# Mutating a minibinder against the ribose import ATP-binding protein RbsA

Target, bacterial RbsA: MPTPQSEMSGHNPGADSGARPPLIELRGITKKFGGYTALDGVDLKIGEAEAVGIIGDNGAGKSTLVKVLSGVHRPSSGTMLFRGQKLTLGSPLDARRNGVEMIYQDLALCEDLDVAQNIFLGRELKKNFGPFRVLDRQAMTEAAANDIADMGLDFDVEREVGQLSGGERQMVAVARALQFDPAALLMDEPTAALSAEKIRKLWEMIGRLKQRGVSILLVSHRFTDILNICDRIVVVRAGRIAGEMMPHELPPAQTMAMMTEMMTGDTVGNGAEA

Starting binder: MKKTLREFISDLVEKFLGKDPDPKDKKEQFKKEFEKIKEKYFKTKKQKELLDRLYKGLLEYLEFYAEERKR

Predicted starting complex, target first:
């Protein structure tokens, strides 16, 4: 027999009626390059403090989707909303001004500059020197050292980035993206160059960012990244959203198989018997 | 009746989970059975590449599961 519902202590905030708008919402986003349609009517919502994983095959539109969200590409049509307000991004700087940071697959670090210089590039701290404003190298060095220490790392922030390992470079790119407290962090294949130990440290750090309210959008070929990081999985196929799923409703192996079915567009045994 | 990829993978994983696995013999048999599914039911190069990604993900999952059981 069902028991009558009593009022719960620990009331559930965020009921559907009166719910906050998503942090980011795409409505009918289409992106064309000449005669080629890379995104075709994409609808997507990313909630506050939500980690969303994007999967698909090569050419499915994942990279284009991230570039639209980060301001690298202007959509051909459709609307982007940020916390319920229409937003038009003209550049990656516009995205950063709205608290949307991006970690690119190629990292986009300046190899001839040191770690602190890379973290603050384009957003350098300054101080007064008489009537002049000059760079505050000590402040930037100290802040960068604190960023690196907060990530559980201990390397010299005055080393040139060109002398760092791939994993160390990845962590510098993360520190740069986090320096100004983003609302959202977009990551394109963030574990591709990392050892297993560093991958687990990255997962741990992402968990802490989510607890602090940072939303995550993750593109990864590694199923374990998605299963360990993401609250929701979105499958992209041929420039469209093919479906969504939750990573914890099924055992991990079944979740991976279901993602693969959605990416192929076929099911096993879908064929005529002779 | 026909099975989905999800059902095949579930059966395959259950068949090879259990006691501490013998990594060589069970891994080789797991690969063999997975390749049968791939070759029988999937035709294009792109589909087979996606199945190879699935296989890699399954191996990573089985390694994590084995490590967790050993604590």
């Amino acid at each position: 027999m069902p028991t009558p519902q009593s009022e719960m202590s620990g009331h559930n905030p965020g009921a559907d009626s009166g719910a906050r708008p998503p942090l980011i919402e795409l409505r009918g986003i289409t992106k064309k390059f000449g005669g080629y349609t890379a995104l075709d009517g994409v609808d997507l919502k990313i909630g506050e403090a939500e980690a969303v994983g994007i999967i698909g095959d090569n050419g499915a539109g994942k990279s284009t989707l991230v570039k639209v969200l980060s301001g690298v590409h202007r959509p051909s049509s459709g609307t982007m909303l940020f916390r319920g307000q229409k937003l038009t991004l003209g550049s990656p700087l516009d995205a950063r001004r709205n608290g949307v940071e991006m970690i690119y697959q190629d990292l986009a670090l300046c190899e001839d500059l040191d770690v602190a210089q890379n973290i603050f590039l384009g957003r350098e701290l300054k101080k007064n020197f008489g009537p002049f404003r000059v760079l505050d190298r000590q402040a930037m060095t100290e802040a960068a050292a604190n960023d690196i220490a907060d990530m559980g790392l201990d390397f010299d922030v005055e080393r040139e980035v060109g002398q760092l390992s791939g994993g160390e470079r990845q962590m510098v790119a993360v520190a740069r993206a986090l320096q100004f407290d983003p609302a959202a962090l977009l990551m394109d294949e963030p574990t591709a160059a990392l050892s297993a130990e560093k991958i687990r440290k990255l997962w741990e750090m992402i968990g802490r960012l989510k607890q602090r309210g940072v939303s995550i959008l993750l593109v990864s070929h590694r199923f374990t990244d998605i299963l360990n990081i993401c609250d929701r999985i979105v499958v992209v196929r041929a420039g469209r959203i093919a479906g969504e799923m939750m990573p914890h409703e099924l055992p991990p192996a079944q979740t991976m198989a279901m993602m693969t079915e959605m990416m192929t567009g076929d099911t096993v045994g879908n064929g005529a018997e002779a | 009746m026909k099975k989905t990829l999800r059902e095949f993978i579930s059966d395959l994983v259950e068949k090879f989970l259990g006691k501490d696995p013998d990594p060589k013999d069970k891994k080789e048999q797991f690969k063999k059975e997975f390749e049968k599914i791939k070759e029988k039911y999937f035709k294009t190069k792109k589909q087979k590449e996606l199945l190879d990604r699935l296989y890699k993900g399954l191996l990573e999952y089985l390694e994590f599961y084995a490590e967790e059981r050993k604590r």

All structures and binding changes here come from computation, not laboratory measurement.

## Tyrosine in place of Leu54, leucine in place of Glu60

Q: How does the starting binder respond to these two mutations in its third helix?

A: Computed binding drops sharply. Leu54 rests against the target's Met256, Ala257 and Thr260, while Glu60 forms a salt bridge with target Arg222 and a hydrogen bond with Thr224. The candidate has no reliable pose. Tyrosine may be too bulky, and leucine cannot make either polar bond. The starting binder remains the current lead.

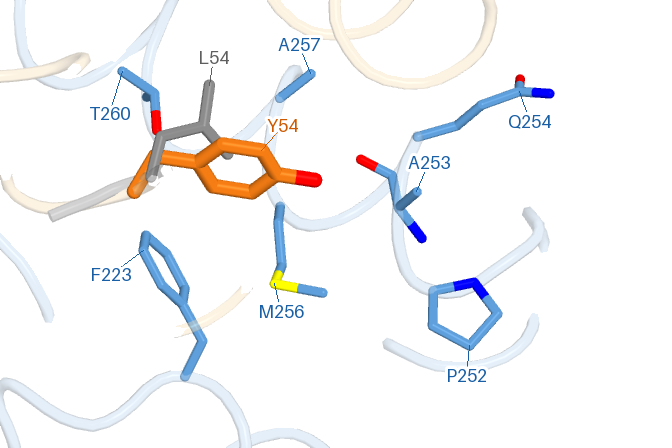
Tyrosine in place of Leu54, overlaid on the earlier pose near target Met256, Ala257 and Thr260, with the old side chain gray, the new one orange and target residues blue. Each close-up shows one of several predicted models, with close polar atoms joined by dashes; some don't hold up in repeat predictions, and the text doesn't count them.

## Valine in place of Lys3, isoleucine in place of Leu58

Q: What do branched side chains do in the binder's opening loop and third helix?

A: Computed binding hardly moves, so neither mutation is kept. Position 3 only grazes the target with either residue, and Ile58 meets target Ala253 just as leucine does. Binder Phe64 also reaches target Arg200, without evident benefit.

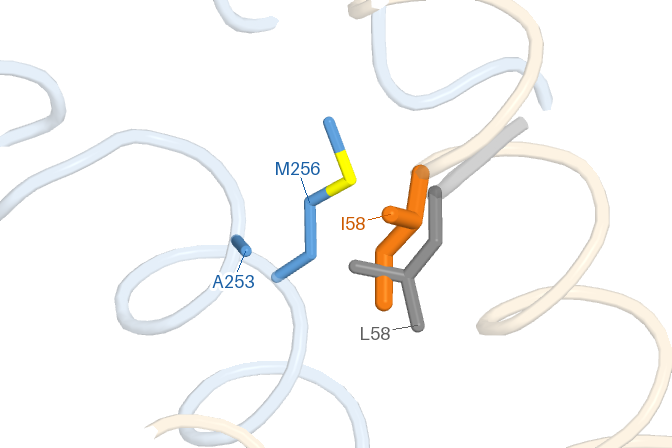
Isoleucine in place of Leu58, with target Ala253 and Met256.

## Arginine in place of Lys2, methionine in place of Ile9

Q: How do longer side chains fare in the opening loop and first helix?

A: Computed binding goes down, and the candidate is dropped. Arg2 keeps lysine's hydrogen bond to the backbone of target Gly269. Ile9 touches target Ala253 and Ala257, but methionine reaches only Ala257, and binder Arg6 loses a backbone hydrogen bond with target Glu261. A looser first helix could explain the decline.

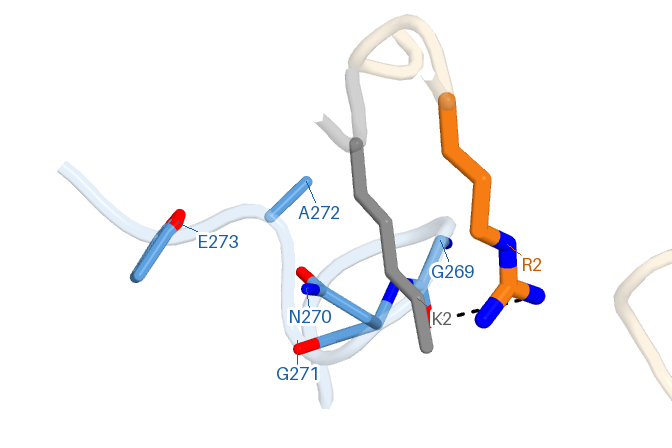
Arginine in place of Lys2, with target Gly269 through Glu273.

## Tryptophan in place of Ile9, tryptophan in place of Tyr41

Q: What happens with a large ring in each of the first two helices?

A: The result is lower computed binding, and the current lead stands. Trp9 trades packing on target Ala253 for a hydrogen bond to its backbone. Position 41 leaves target Val268 and Gly269 for Ala274. Elsewhere, binder Arg6 gains a salt bridge with target Glu261, but binder Gln47 loses its hydrogen bond to target Asp266. The rings seem to rearrange the interface without improving its fit.

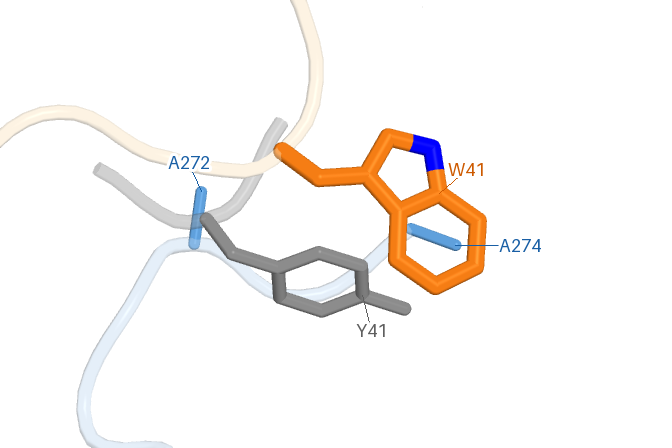
Tryptophan in place of Tyr41, with the old binder overlaid on the new pose near target Ala272 and Ala274.

## Glutamate in place of Leu50, glutamine in place of Phe64

Q: What follows when two hydrophobic residues of the third helix become polar?

A: Computed binding falls steeply, leaving no dependable pose, and both mutations are discarded. Leu50 lies against target Asp57, Met263 and Thr264, whereas Phe64 has no consistent contact in the current lead. Glutamate at 50 is the likelier cause, since it would put a negative charge in a packed site beside an aspartate.

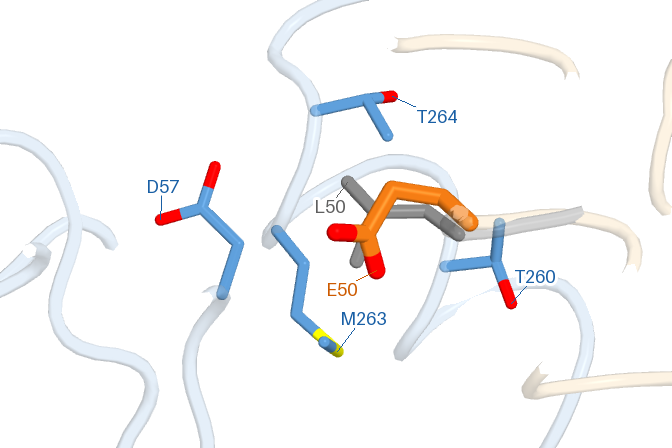
Glutamate in place of Leu50, with target Asp57, Thr260, Met263 and Thr264.

## Arginine in place of Phe8, histidine in place of Tyr61

Q: What is the effect of changing one aromatic residue each in the first and third helices?

A: Computed binding goes down by a wide margin, so the current lead stays. Phe8 contacts target Val268, and Tyr61 covers target Pro252, Ala253 and Met256. The candidate cannot be placed with confidence. Charged arginine and the smaller, more polar histidine may both be poor partners for these nonpolar surfaces.

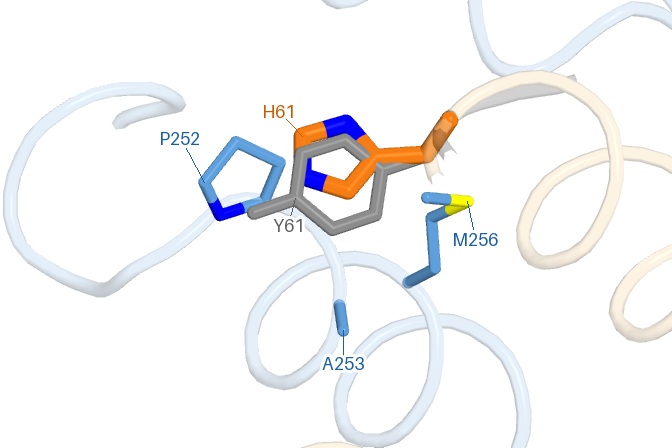
Histidine in place of Tyr61, overlaid on the earlier pose near target Pro252, Ala253 and Met256.

## Lysine in place of Glu28, glutamine in place of Gly57

Q: What comes of a charge reversal in the second helix and an added side chain in the third?

A: Computed binding goes up, and this candidate becomes the current lead. Gly57 only brushes target Phe223 and Met256. Glutamine packs against Phe223 and hydrogen-bonds to the target backbone at His221 and Phe223. The pose shifts too, giving binder Arg6 a salt bridge with target Glu261. Position 28 has no lasting contact either way, so Gln57 probably drives the gain, though it is not tested alone.

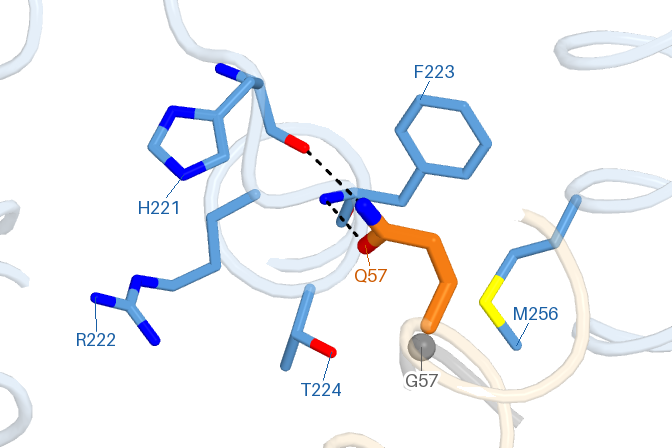
Glutamine in place of Gly57, with target His221 through Thr224 and Met256.

## Isoleucine in place of Phe8, aspartate in place of Glu60

Q: How do smaller side chains fare in the first and third helices?

A: Computed binding rises, and both mutations are carried forward. In the shifted pose, neither residue at 8 holds a contact with the target. Asp60 keeps glutamate's salt bridge to target Arg222 and adds a hydrogen bond to Thr224, which Glu60 no longer makes in this pose. The shorter acid may fit better between the two, although Ile8 could help indirectly.

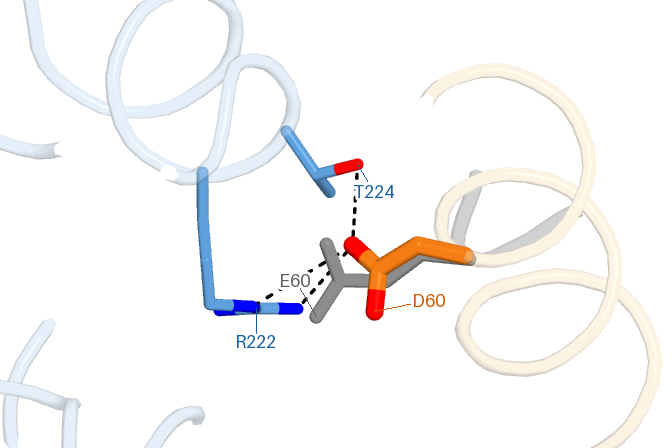
Aspartate in place of Glu60, with target Arg222 and Thr224.

## Tryptophan in place of Glu7, tyrosine in place of Phe64

Q: What do a new ring in the first helix and an extra hydroxyl in the third do?

A: Down goes computed binding, and neither is kept. Trp7 packs on target Pro251 and Gln254, where glutamate barely reaches Gln254. Phe64, however, now nestles among target Ala196, Ile199, Arg200, Trp203 and Thr224, and tyrosine retains only Arg200 and Thr224. Binder Tyr65 also loses its hydrogen bond to target Asn228. The hydroxyl may not suit this largely hydrophobic patch.

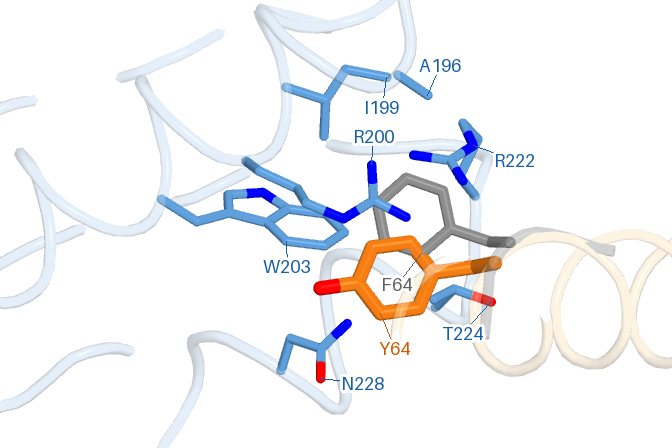
Tyrosine in place of Phe64, with target Ala196, Ile199, Arg200, Trp203 and Thr224.

## Tryptophan in place of Gln57, glutamate in place of Phe64

Q: How does the third helix take a ring at one position and an acid at another?

A: Computed binding plunges, and the candidate is set aside. Trp57 adds packing on target Met256 and Met259 but keeps only the His221 hydrogen bond of glutamine's pair. Glu64 holds none of phenylalanine's contacts, and the pose moves. Emptying the hydrophobic patch plausibly costs more than tryptophan adds.

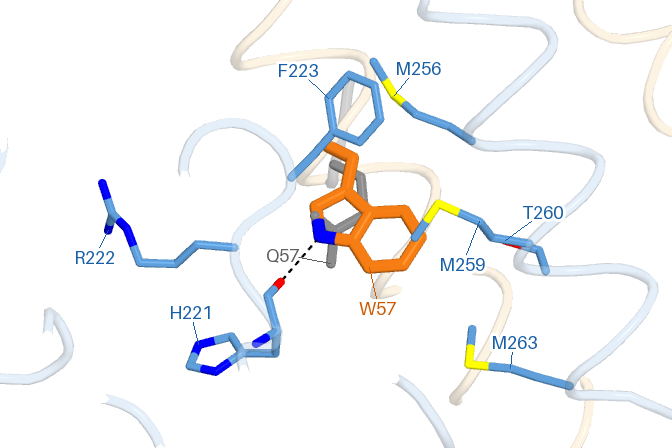
Tryptophan in place of Gln57, with target His221, Phe223, Met256 and Met259.

## Asparagine in place of Leu50, methionine in place of Leu58

Q: What happens when two leucines of the third helix are replaced?

A: There is a large fall in computed binding, so both leucines stay. Leu50 lies against target Thr260 and Asp266 through Val268, while asparagine touches only Thr264. Met58 keeps target Ala253 but loses Met256. As with glutamate earlier, a polar residue at 50 seems unable to replace leucine's packing, though neither is tested alone.

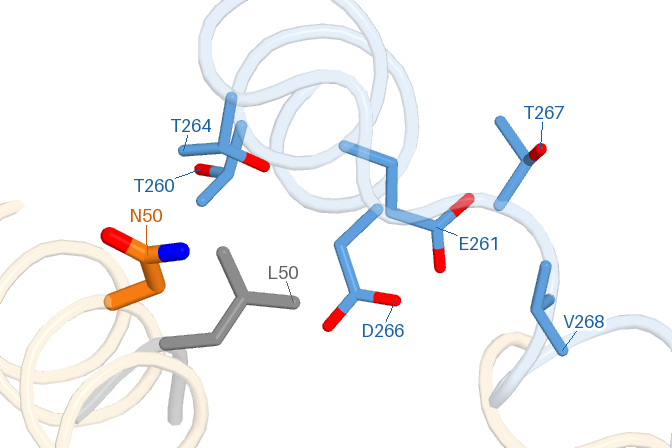
Asparagine in place of Leu50, with target Thr260, Thr264 and Asp266 through Val268.

## Lysine in place of Arg6, leucine in place of Pro21

Q: What results from exchanging basic residues in the first helix and removing a loop proline?

A: Computed binding climbs, making this the current lead. Like arginine, Lys6 packs on target Ala257 and Met258 and pairs with Glu261. Position 21 stays clear of the target before and after, and binder Leu51 loses touch with target Val268. The contacts do not explain the gain.

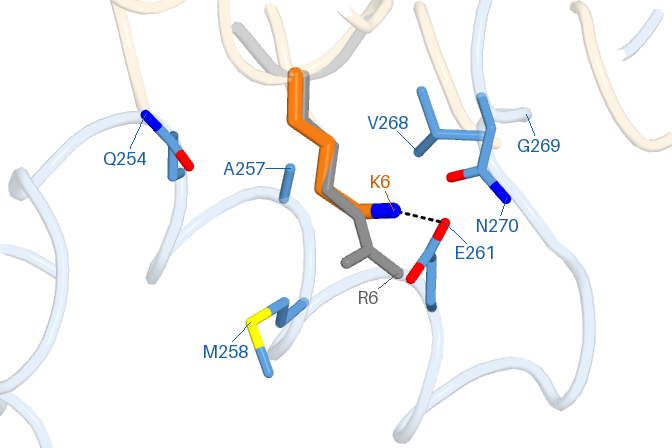
Lysine in place of Arg6, with target Ala257, Met258 and Glu261.

## Valine in place of Ser10, asparagine in place of Gln47

Q: How do a nonpolar residue in the first helix and a shorter amide in the third fare?

A: Computed binding declines, and the current lead holds. Valine extends serine's contact with target Gln254 to Pro251 and Ala253, while Asn47 loses glutamine's faint touch on target Thr267 through Gly269. Binder Leu5, Lys6 and Leu50 each lose a contact, so local gains may come at the expense of the wider fit.

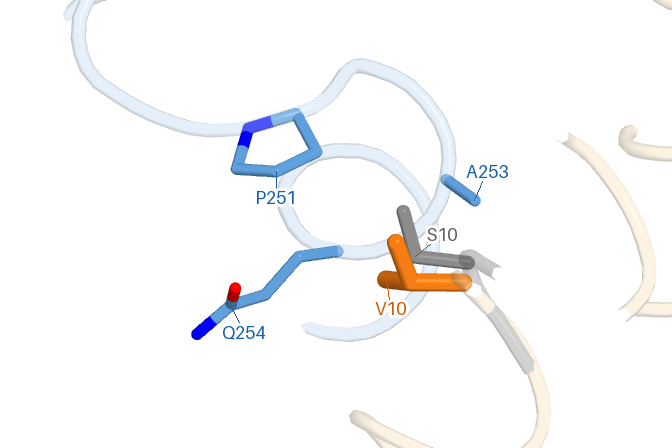
Valine in place of Ser10, with target Pro251, Ala253 and Gln254.

## Arginine in place of Lys6, valine in place of Ser10

Q: What does Val10 do when paired with arginine one helical turn away?

A: This pair lowers computed binding and is not kept. Val10 again reaches target Pro251 and Ala253. Arg6 preserves the salt bridge to target Glu261 but loses lysine's packing on Ala257 and Met258. Valine is common to both of these declines, suggesting that it disturbs how the first helix sits.

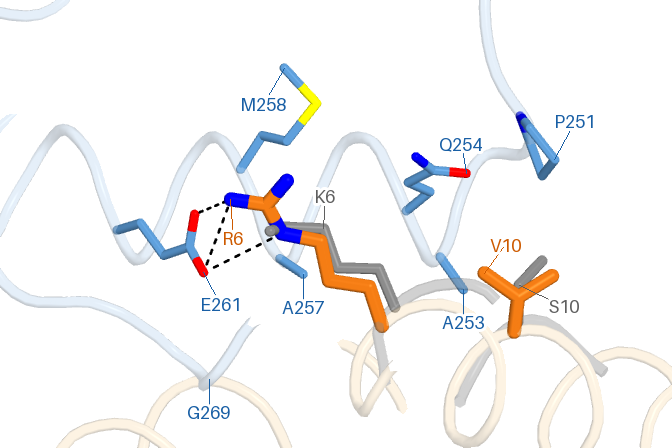
Arginine in place of Lys6 and valine in place of Ser10, with target Pro251, Ala253, Gln254, Ala257, Met258 and Glu261.

## Arginine in place of Lys6, leucine in place of Ile8

Q: What does Arg6 do with a different partner in the first helix?

A: Computed binding is essentially level, and the current lead is retained. Arg6 now keeps all of lysine's contacts. Leu8 reaches target Ala274, where isoleucine has no regular partner, and binder Phe64 loses target Thr224. Either basic residue appears workable at 6, which adds to the suspicion on Val10.

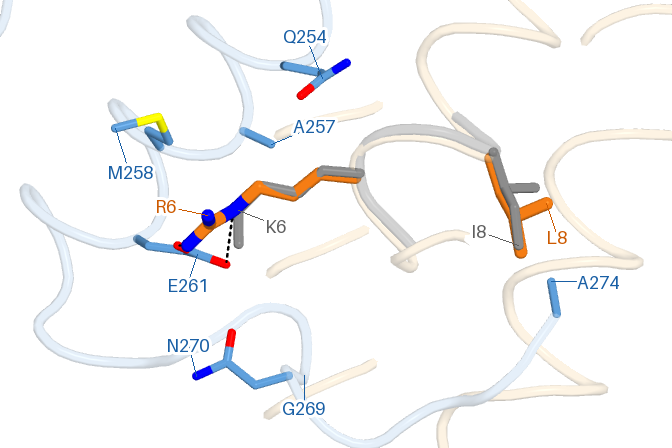
Arginine in place of Lys6 and leucine in place of Ile8, with target Ala257, Met258, Glu261 and Ala274.

## Leucine in place of Gln47, phenylalanine in place of Tyr61

Q: What happens when the third helix gives up an amide and a hydroxyl?

A: Computed binding sinks far below the current lead's, and no trustworthy pose emerges. Gln47 only skims target Thr267 through Gly269, while Tyr61 packs on target Thr224, Pro252 and Met256. Both replacements tried at 61 accompany large losses, hinting that tyrosine itself matters. Each comes with a second mutation, though, and the contacts show no specific role for its hydroxyl.

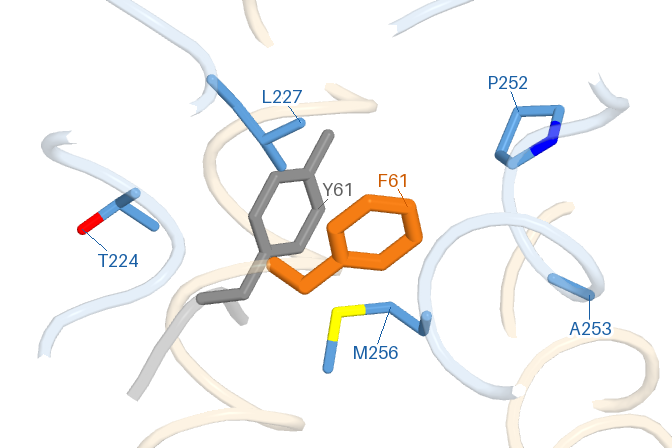
Phenylalanine in place of Tyr61, overlaid on the earlier pose near target Thr224, Pro252 and Met256.

## The resulting binder

The best design is the candidate that introduces Lys6 and Leu21, and it also carries Ile8, Lys28, Gln57 and Asp60. Its computed binding is far above the starting binder's, and its interface is predicted with confidence.

Final binder: MKKTLKEIISDLVEKFLGKDLDPKDKKKQFKKEFEKIKEKYFKTKKQKELLDRLYKQLLDYLEFYAEERKR

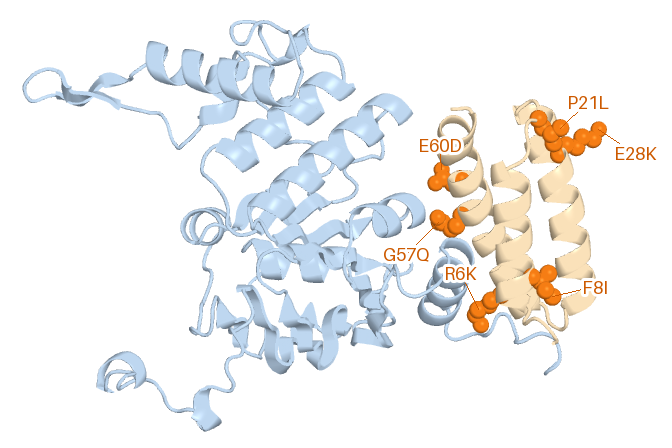
The whole final complex, with the target pale blue, the binder pale orange and side chains that differ from the start as orange spheres.

## What RbsA wants from a binder

The predictions favor an interface carried mainly by the binder's third helix, although paired mutations leave each position's share uncertain. Leucines at 50 and 54 and either leucine or isoleucine at 58 suit the target surface from Ala253 to Val268. Tyrosine at 61 covers target Pro252 and Met256, and phenylalanine at 64 fits the patch around target Ile199 and Trp203.

The favored polar residues have specific partners: glutamine at 57 for the target backbone at His221 and Phe223, aspartate at 60 for target Arg222 and Thr224, and lysine or arginine at 6 for target Glu261.

The predictions argue against polar residues at 50 or 64, replacing Tyr61, valine at 10, and combining a larger ring at 54 with loss of the acid at 60. They also counsel against adding bulk just to gain contacts, since every candidate with an added tryptophan has lower computed binding.